# Editing a minibinder against a Paenibacillus GCN5 N-acetyltransferase

A cysteine set between two histidines marks one strand of the target, the N-acetyltransferase GCN5 from Paenibacillus. The binder is an 87-residue miniprotein. All structures and binding effects described here are computed, and none is measured at the bench.

Target sequence: MIRAANVEDREGISRLLTQLGYPDTELYMKENIERLLADPNEELMVYEAEGGVIACLSLHYIPQLGLRGDIASISYLVVDSSARSKGIGQELVESASASATRRGCASIQVHCHARRIAAHTFYERQGFREAPKYFSKRLDQ

Starting binder sequence: GLVFESDEELFFAAMDRFLERVGEDGSVRVRRLSEGELEVEYDPRRTFPLSPAPTSDNPDWNLFVGMILFLQNDDVEALEAALEAVQ

This is the structural model for those sequences.
Amino acid sequence: MIRAANVEDREGISRLLTQLGYPDTELYMKENIERLLADPNEELMVYEAEGGVIACLSLHYIPQLGLRGDIASISYLVVDSSARSKGIGQELVESASASATRRGCASIQVHCHARRIAAHTFYERQGFREAPKYFSKRLDQ
Amino acid sequence: GLVFESDEELFFAAMDRFLERVGEDGSVRVRRLSEGELEVEYDPRRTFPLSPAPTSDNPDWNLFVGMILFLQNDDVEALEAALEAVQ
Repeated sequence: MIRAANVEDREGISRLLTQLGYPDTELYMKENIERLLADPNEELMVYEAEGGVIACLSLHYIPQLGLRGDIASISYLVVDSSARSKGIGQELVESASASATRRGCASIQVHCHARRIAAHTFYERQGFREAPKYFSKRLDQ
Repeated sequence: GLVFESDEELFFAAMDRFLERVGEDGSVRVRRLSEGELEVEYDPRRTFPLSPAPTSDNPDWNLFVGMILFLQNDDVEALEAALEAVQ
């Protein structure tokens, strides 16, 4: 069941964030949840099952000048590792999309987790593979 | 991460297919953060339009969602299923 988060979810949400690579969030999770719930440009939703909270999605609304409607941005999405590939993540993204649509958002986006597909992956691809649509050169900025 | 024979190759194949189907604007950008560490920014179009609102019948939407689930949750099966639907 998908619902808005509340501060009682702080332990479940912290556990999920550890799986996403954000450990040790327990000490400030209550405060962060409270801040997000109070912000009209934030939505924080959870998927609750019999064992508790097993997924979480954080949605941020970004006002813009040039087009009608806000941009909805998914900041965090995590499904408990034991519950993946059961459609729960898709249900959360669909729920976020529905919320963004009701709000009149022009679009929904996600930022790439740059460090998730990190240097290790890039180096391995440059070993013997051409990068037909990606950078394949020595990197400099 | 993976591809066809690894999760990284799967992701880059999915991103290539997504860019082919939904637009010309998108890239993987790579920036050196430190010795041996790179930042990779995926942005196949940065956004997906909500007018009209997408449905689960839209294979481009499903591919977008599959890429999110892969990046955020290592959900290889979700990405594989979404990519197969647009092949």

Each design edits the binder and is compared with the reference, the best design so far. The first reference is the starting binder, which cannot be placed reliably on the target.

## 1. P49S

P49S leaves predicted binding about the same and is not kept. The new serine, on binder strand 2, grazes target Ala106. Replacing proline frees a backbone amide, but no benefit is apparent.

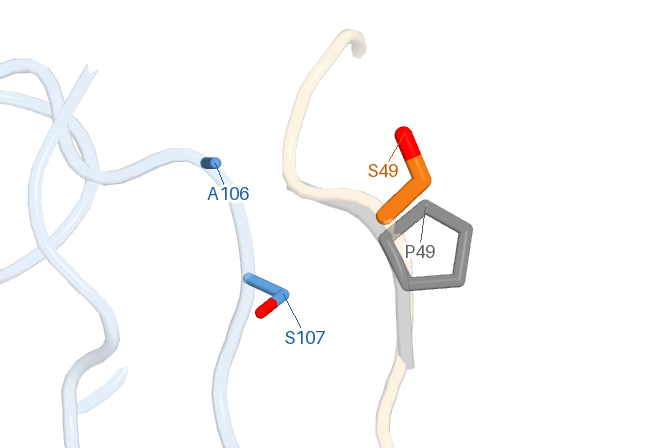
The P49S edit, with the old side chain in gray, the new one in orange, and target Ala106 and Ser107 in blue. In every panel, a dashed line is a polar contact in that particular model; the description keeps to bonds found in a majority of the models.

## 2. F12D+I68S

F12D+I68S gives a predicted loss. Both edits put polar groups in place of hydrophobic helix residues, which could weaken the binder's core or a binding surface. Neither this design nor the reference docks convincingly, so contacts cannot settle the cause.

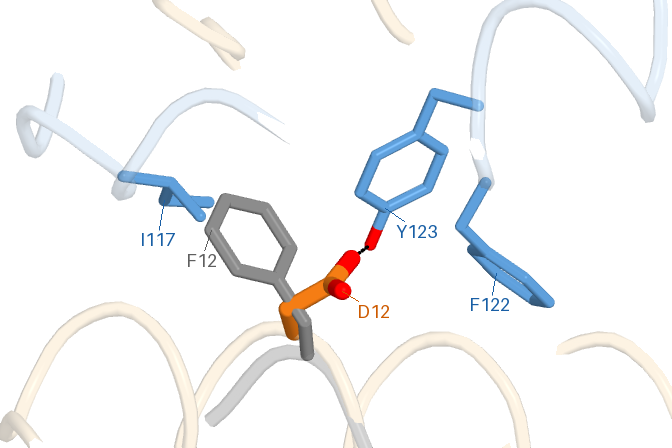
F12D near target Ile117, Phe122 and Tyr123, with the old binder laid onto the new pose.

## 3. D16L+R31Y+D75N+E77V

A predicted loss follows D16L+R31Y+D75N+E77V. Charged side chains become neutral on binder helices 1 and 3, strand 1 and a loop. The binder's placement remains uncertain, leaving the result unexplained.

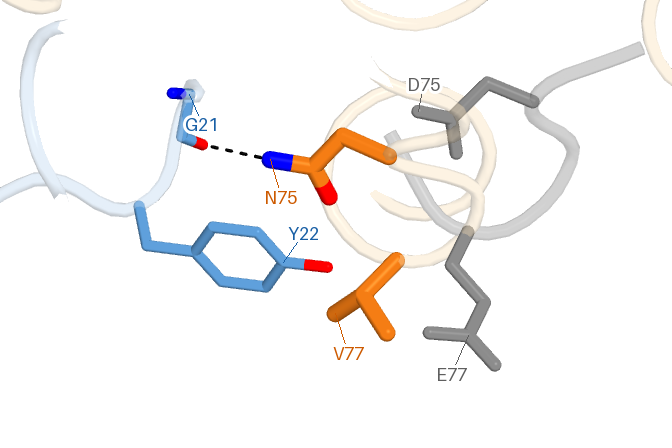
D75N and E77V near target Gly21 and Tyr22, with the old binder superimposed on the new pose.

## 4. R31A+E37Y+V40D+V65A

R31A+E37Y+V40D+V65A also produces a predicted loss, and the starting binder remains the reference. There is again no dependable pose to interpret. Aspartate is a poor strand former and may unsettle binder strand 2, although its effect is not isolated.

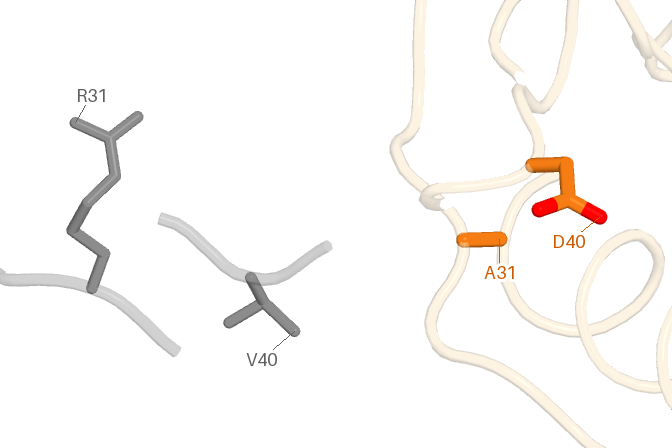
V40D and R31A, with the old binder laid onto the new pose and no target residue close enough to draw.

## 5. R45H

R45H brings a large predicted gain, and this design becomes the reference. The binder now takes a defined position on the target, yet its His45, on strand 2, only brushes target Gln109. So light a contact does not explain the gain. One possibility is that the long, positively charged arginine hinders the strand's approach, whereas the shorter, mostly neutral histidine permits it.

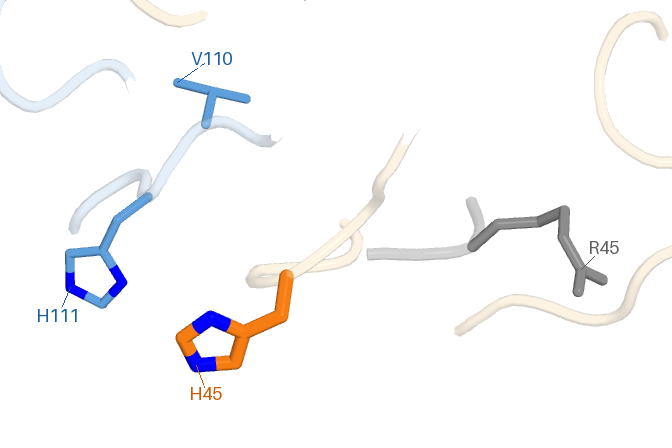
R45H beside target Val110 and His111, with the old binder superimposed on the new pose.

## 6. F12Y+V30I

F12Y+V30I causes a large predicted loss. In the reference, binder Phe12 on helix 1 rests against target Phe122 and Tyr123, while binder Val30 on strand 1 meets target Tyr123 and Phe128. The edited binder has no reliable placement. This aromatic patch may have little room for an added hydroxyl or methyl group, but either edit could be responsible.

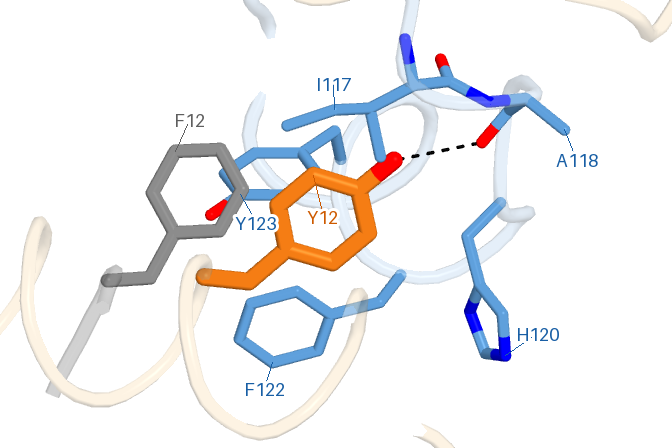
F12Y with target Ile117, Ala118, His120, Phe122 and Tyr123.

## 7. F12V+E41M

For F12V+E41M, the result is a predicted loss. The smaller binder Val12 retains target Phe122 but no longer reaches Tyr123. On binder strand 2, Met41 packs against target Ala114, which the glutamate only skims. Elsewhere, binder Leu38 and Leu50 lose their packing with target Ile117 and Ala106, respectively. The reduced hydrophobic contact plausibly outweighs whatever methionine adds.

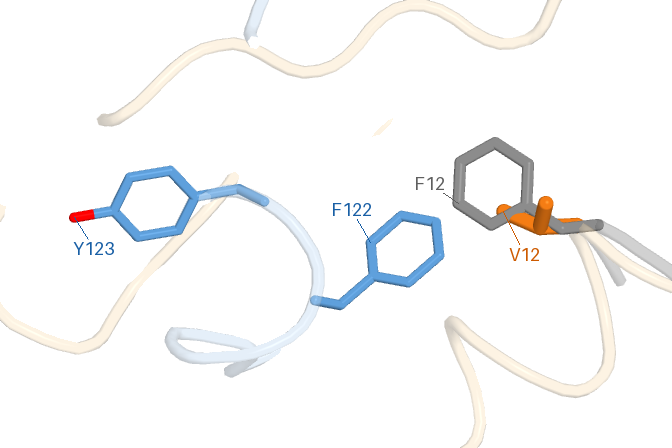
F12V beside target Phe122 and Tyr123.

## 8. D25G+V40A+P44F+R46M

D25G+V40A+P44F+R46M yields a predicted gain, and all four edits are carried forward. Binder Pro44 and Arg46 make only glancing contact with the target strand. Their replacements pair with it through backbone hydrogen bonds, Phe44 to target Cys112 and Met46 to target Val110, against which it also packs. Proline has no amide hydrogen to donate, so its removal may favor this pairing, though no edit is tested alone.

At binder position 40, alanine moves the backbone bond from target Arg115 to Arg116, keeping contact with Tyr123 but not Ile117. Binder loop position 25 has no lasting contact before or after. Salt bridges also form from binder Glu5 to target Arg125 and from binder Asp7 to target Arg116.

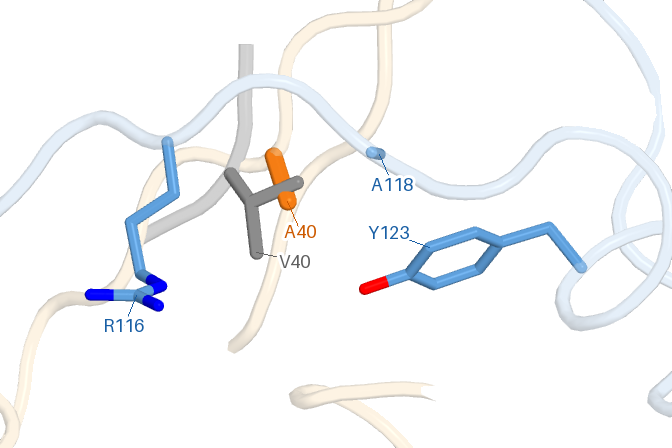
V40A near target Arg116, Ala118 and Tyr123, with the old binder laid onto the new pose.

## 9. S6Q+E41H+L50F+L69M

S6Q+E41H+L50F+L69M leads to a predicted loss. Binder Phe50 keeps the leucine's contacts and adds packing with target Cys105 and Ala106, but the pose shifts. Binder His41 lacks the glutamate's salt bridge to target Arg115, Met69 gives up target Leu77, and Gln6 loses a faint contact with target Phe122. Broader packing at one position apparently does not offset the other changes.

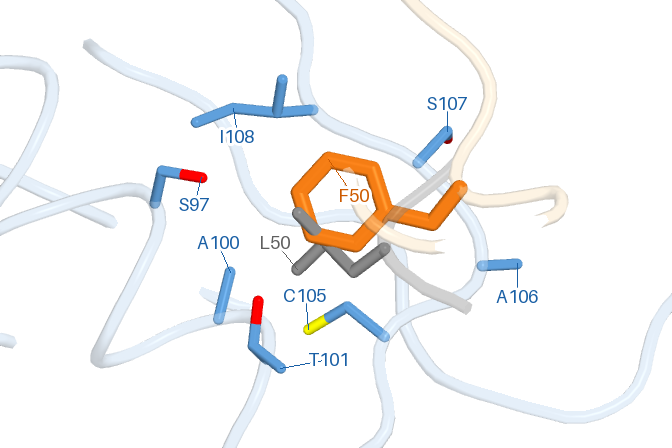
L50F among target Ala100, Cys105, Ala106, Ser107 and Ile108.

## 10. R29E+Q72E

With R29E+Q72E comes a predicted gain and a new reference. The local contacts do not explain it: binder position 29 stays clear of the target, and position 72 on helix 2 lies against target Cys112 either way. Elsewhere, binder Glu8 and Phe12 gain packing with target Ile117, and binder Asp16 replaces Glu5 as the partner of target Arg125, while the bridge from binder Asp7 to target Arg116 disappears. Both edits make the binder more negative, which may suit this arginine-rich surface.

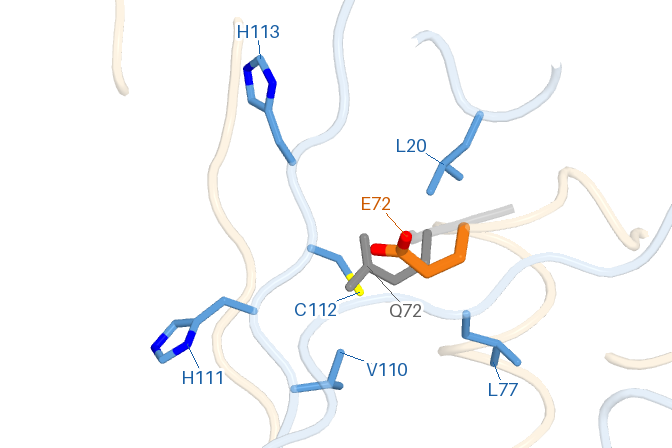
Q72E with target Leu20, Leu77 and the strand from Val110 to His113.

## 11. E8Q

E8Q makes no appreciable predicted difference and is not adopted. On binder helix 1, glutamine keeps the packing with target Ile117 and adds hydrogen bonds to the backbone of target Arg116 and Ala118. Binder Trp61 meanwhile loses its bond to target Glu94. New hydrogen bonds often just replace bonds to water, which may be why nothing is gained.

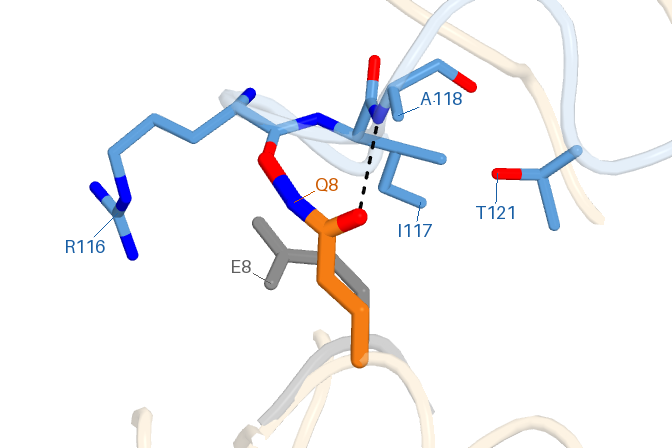
E8Q beside target Arg116, Ile117, Ala118 and Thr121.

## 12. V30P+L38D+H45E+F48I

V30P+L38D+H45E+F48I registers a predicted loss. Binder Pro30 exchanges target Phe128 for Tyr123, and binder Asp38 loses the leucine's marginal contacts. Binder Glu45 hydrogen bonds to target His111 instead of Gln109, while Ile48 preserves the backbone bond to target Ile108. The backbone bond between binder Ala40 and target Ile117 is lost. Proline and aspartate both disfavor strands, so a distorted binder sheet is a reasonable but unproven cause.

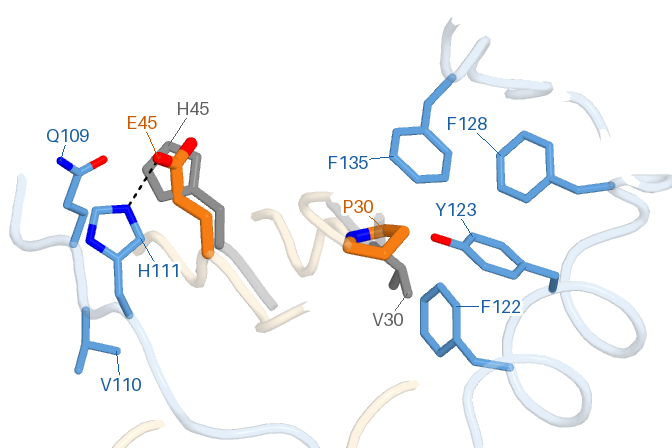
H45E and V30P with target Gln109, His111, Phe122, Tyr123 and Phe128.

## 13. F48Y

Predicted binding is essentially unchanged by F48Y, so the reference keeps phenylalanine. Either residue on binder strand 2 forms a backbone hydrogen bond with target Ile108. An interaction made through the main chain would be expected to tolerate an extra ring hydroxyl.

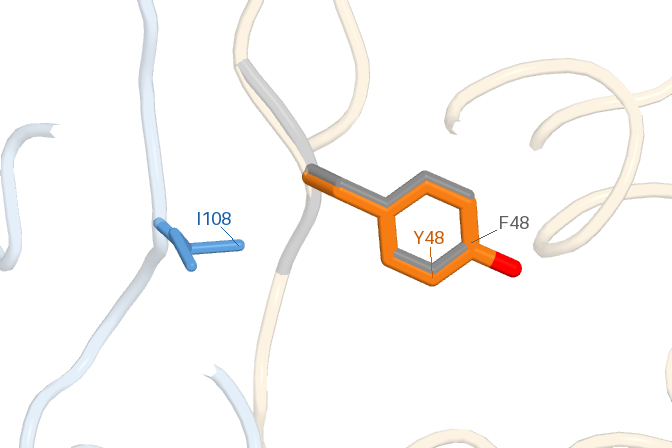
F48Y next to target Ile108.

## 14. D43Y

D43Y is about neutral in the prediction and is not retained. On binder strand 2, aspartate only grazes target Cys112 and His113, whereas tyrosine packs against and hydrogen bonds to target His111. Binder Glu39 gains a salt bridge to target Arg116, but binder Trp61 loses its bond to target Glu94. These changes may roughly cancel.

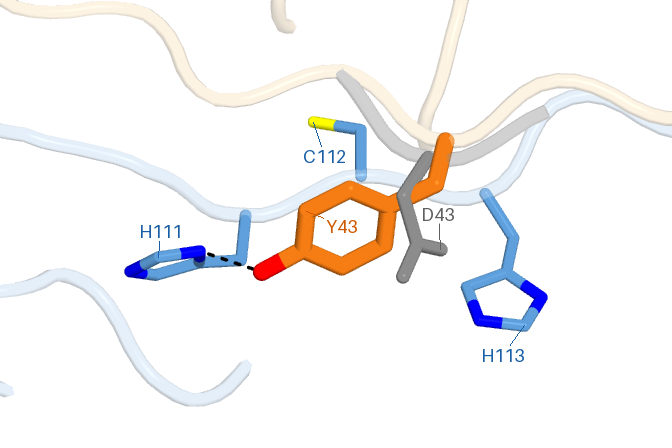
D43Y alongside target His111, Cys112 and His113.

## 15. E24P+G26A

E24P+G26A delivers a predicted gain, and both edits enter the reference. Neither binder loop position makes lasting contact with the target, before or after. Elsewhere, binder Glu39 gains a salt bridge to target Arg116, while binder Glu41 and Leu69 lose packing with target Arg115 and Leu77, respectively. These exchanges offer no clear explanation. Adding proline and removing glycine both restrict the backbone, so a stiffer loop may help hold the binding shape.

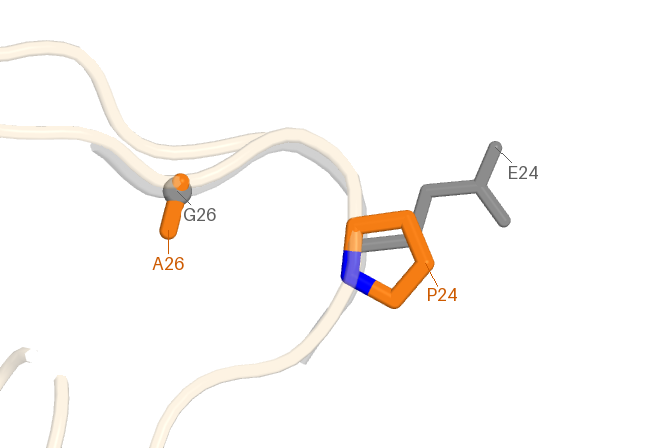
E24P and G26A, with no target residue near enough to draw.

## 16. F12K+F44N+L69M+E72V

A large predicted loss accompanies F12K+F44N+L69M+E72V. Binder Phe12 nestles against target Ile117, Arg125 and Phe128, whereas Lys12 meets target Phe122 and Gln126 in a shifted pose. Binder Asn44 keeps the backbone bond to target Cys112 but loses packing with Ala114 and Ile117. Binder Met69 still touches target Gly89, and Val72 adds target Leu77.

The salt bridge from binder Asp16 to target Arg125 also breaks. A lysine in a hydrophobic patch beside an arginine is a likely contributor, although the four effects cannot be separated.

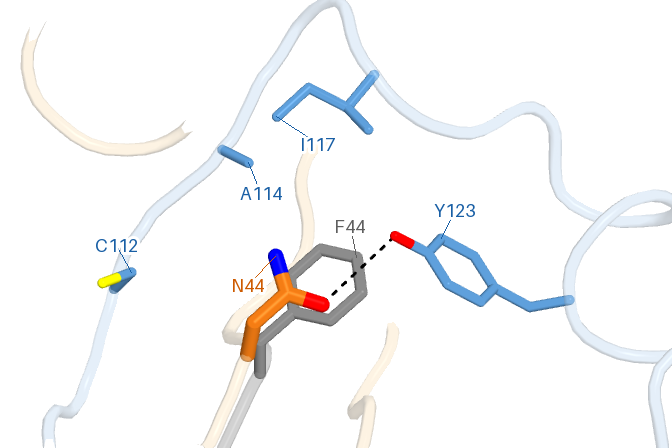
F44N with target Cys112, Ala114, Ile117 and Tyr123.

## 17. P49L

P49L results in a predicted loss. Both residues merely skim target Ala106 and Ser107, but the neighboring binder Leu50 loses its packing with target Cys105. Because serine is neutral here in the starting binder, a strict need for proline is not established. The bulkier leucine may instead disturb how Leu50 sits.

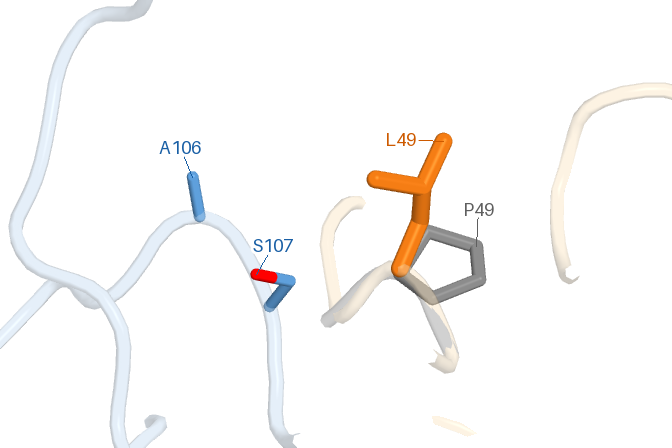
P49L beside target Ala106 and Ser107.

## 18. E29R+F44A

E29R+F44A shows neither a predicted gain nor a loss, and the reference stands. Binder Arg29 loses the glutamate's slight contact with target Arg129. Binder Ala44 gives up packing with target Ala114 and Ile117 but retains the backbone bond to Cys112. Unless the edits offset each other, backbone pairing matters more than the ring at position 44, and a negative charge at position 29 is dispensable.

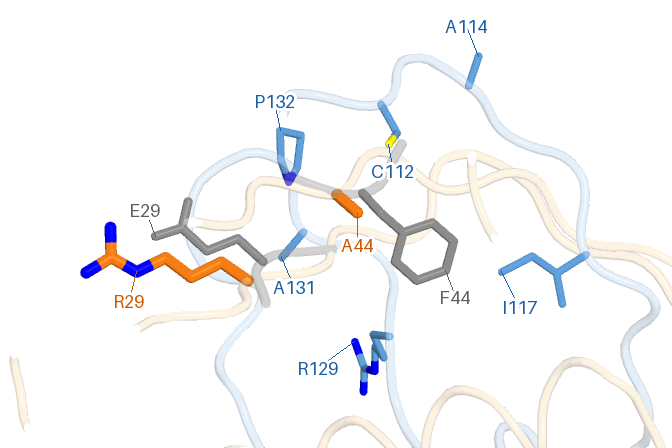
F44A and E29R with target Cys112, Ala114, Ile117 and Arg129.

## 19. R31E

R31E leaves the prediction roughly level and is not carried forward. On binder strand 1, arginine lies against target Ala131, while glutamate makes no sustained contact. Binder Glu41 gains a salt bridge to target Arg115, and binder Trp61 loses its bond to target Glu94. The arginine's contact appears either minor or readily compensated.

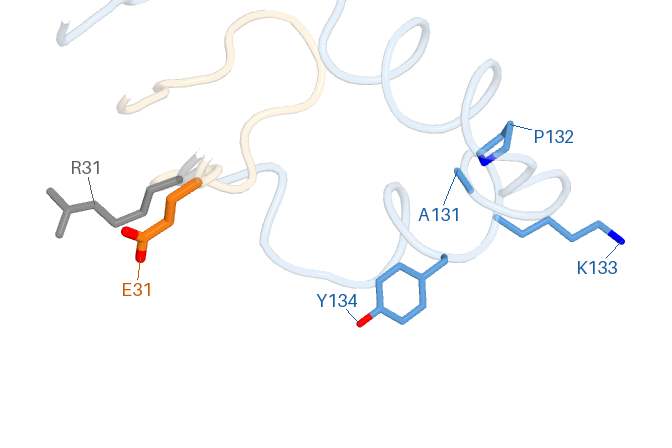
R31E near target Ala131, Pro132, Lys133 and Tyr134.

## The resulting binder and its interface

The best design overall is design 15, which carries E24P+D25G+G26A+R29E+V40A+P44F+R45H+R46M+Q72E. It shows a large predicted gain over the starting binder, and its interface is modelled with confidence.

Final binder sequence: GLVFESDEELFFAAMDRFLERVGPGASVEVRRLSEGELEAEYDFHMTFPLSPAPTSDNPDWNLFVGMILFLENDDVEALEAALEAVQ

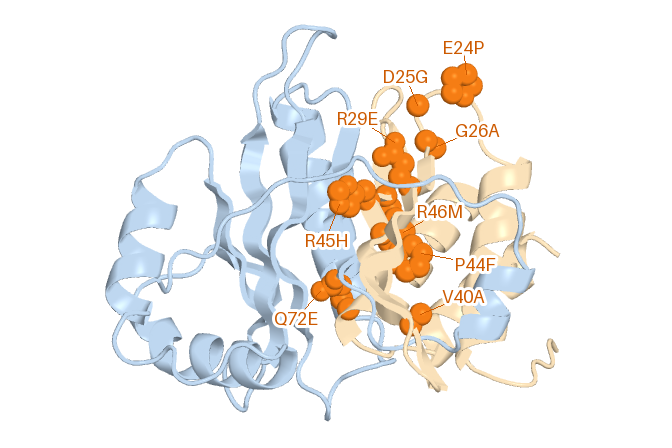
The whole final complex, with the target in pale blue, the binder in pale orange and side chains that differ from the start as orange spheres.

The predictions favor a binder that pairs a strand with the target's backbone. Binder positions 40, 42, 44, 46, 48 and 50 bond to target Ile117, Ala114, Cys112, Val110, Ile108 and Ala106, respectively. Side chains have some latitude here, with phenylalanine or alanine accepted at 44 and phenylalanine or tyrosine at 48. At 45, histidine in place of arginine is the only gain traced to a single edit.

Hydrophobic side chains flank this strand in the model. Binder Phe12, Met15 and Val30 gather around target Phe128, binder Leu50 sits against target Ala100 and Ile108, and binder Trp61 and Val65 cover target Val93. Acidic binder residues Asp16, Glu39 and Asp74 complement target Arg125, Arg116 and Arg115, respectively.

Every design that replaces binder Phe12 shows a predicted loss, though always alongside other edits. The predictions also disfavor leucine at 49 and, less directly, proline at 30 or 44 and aspartate at 38 or 40. They favor an uninterrupted pairing strand with histidine at 45, phenylalanine at 12, acidic partners for the target's arginines, and proline and alanine together at loop positions 24 and 26.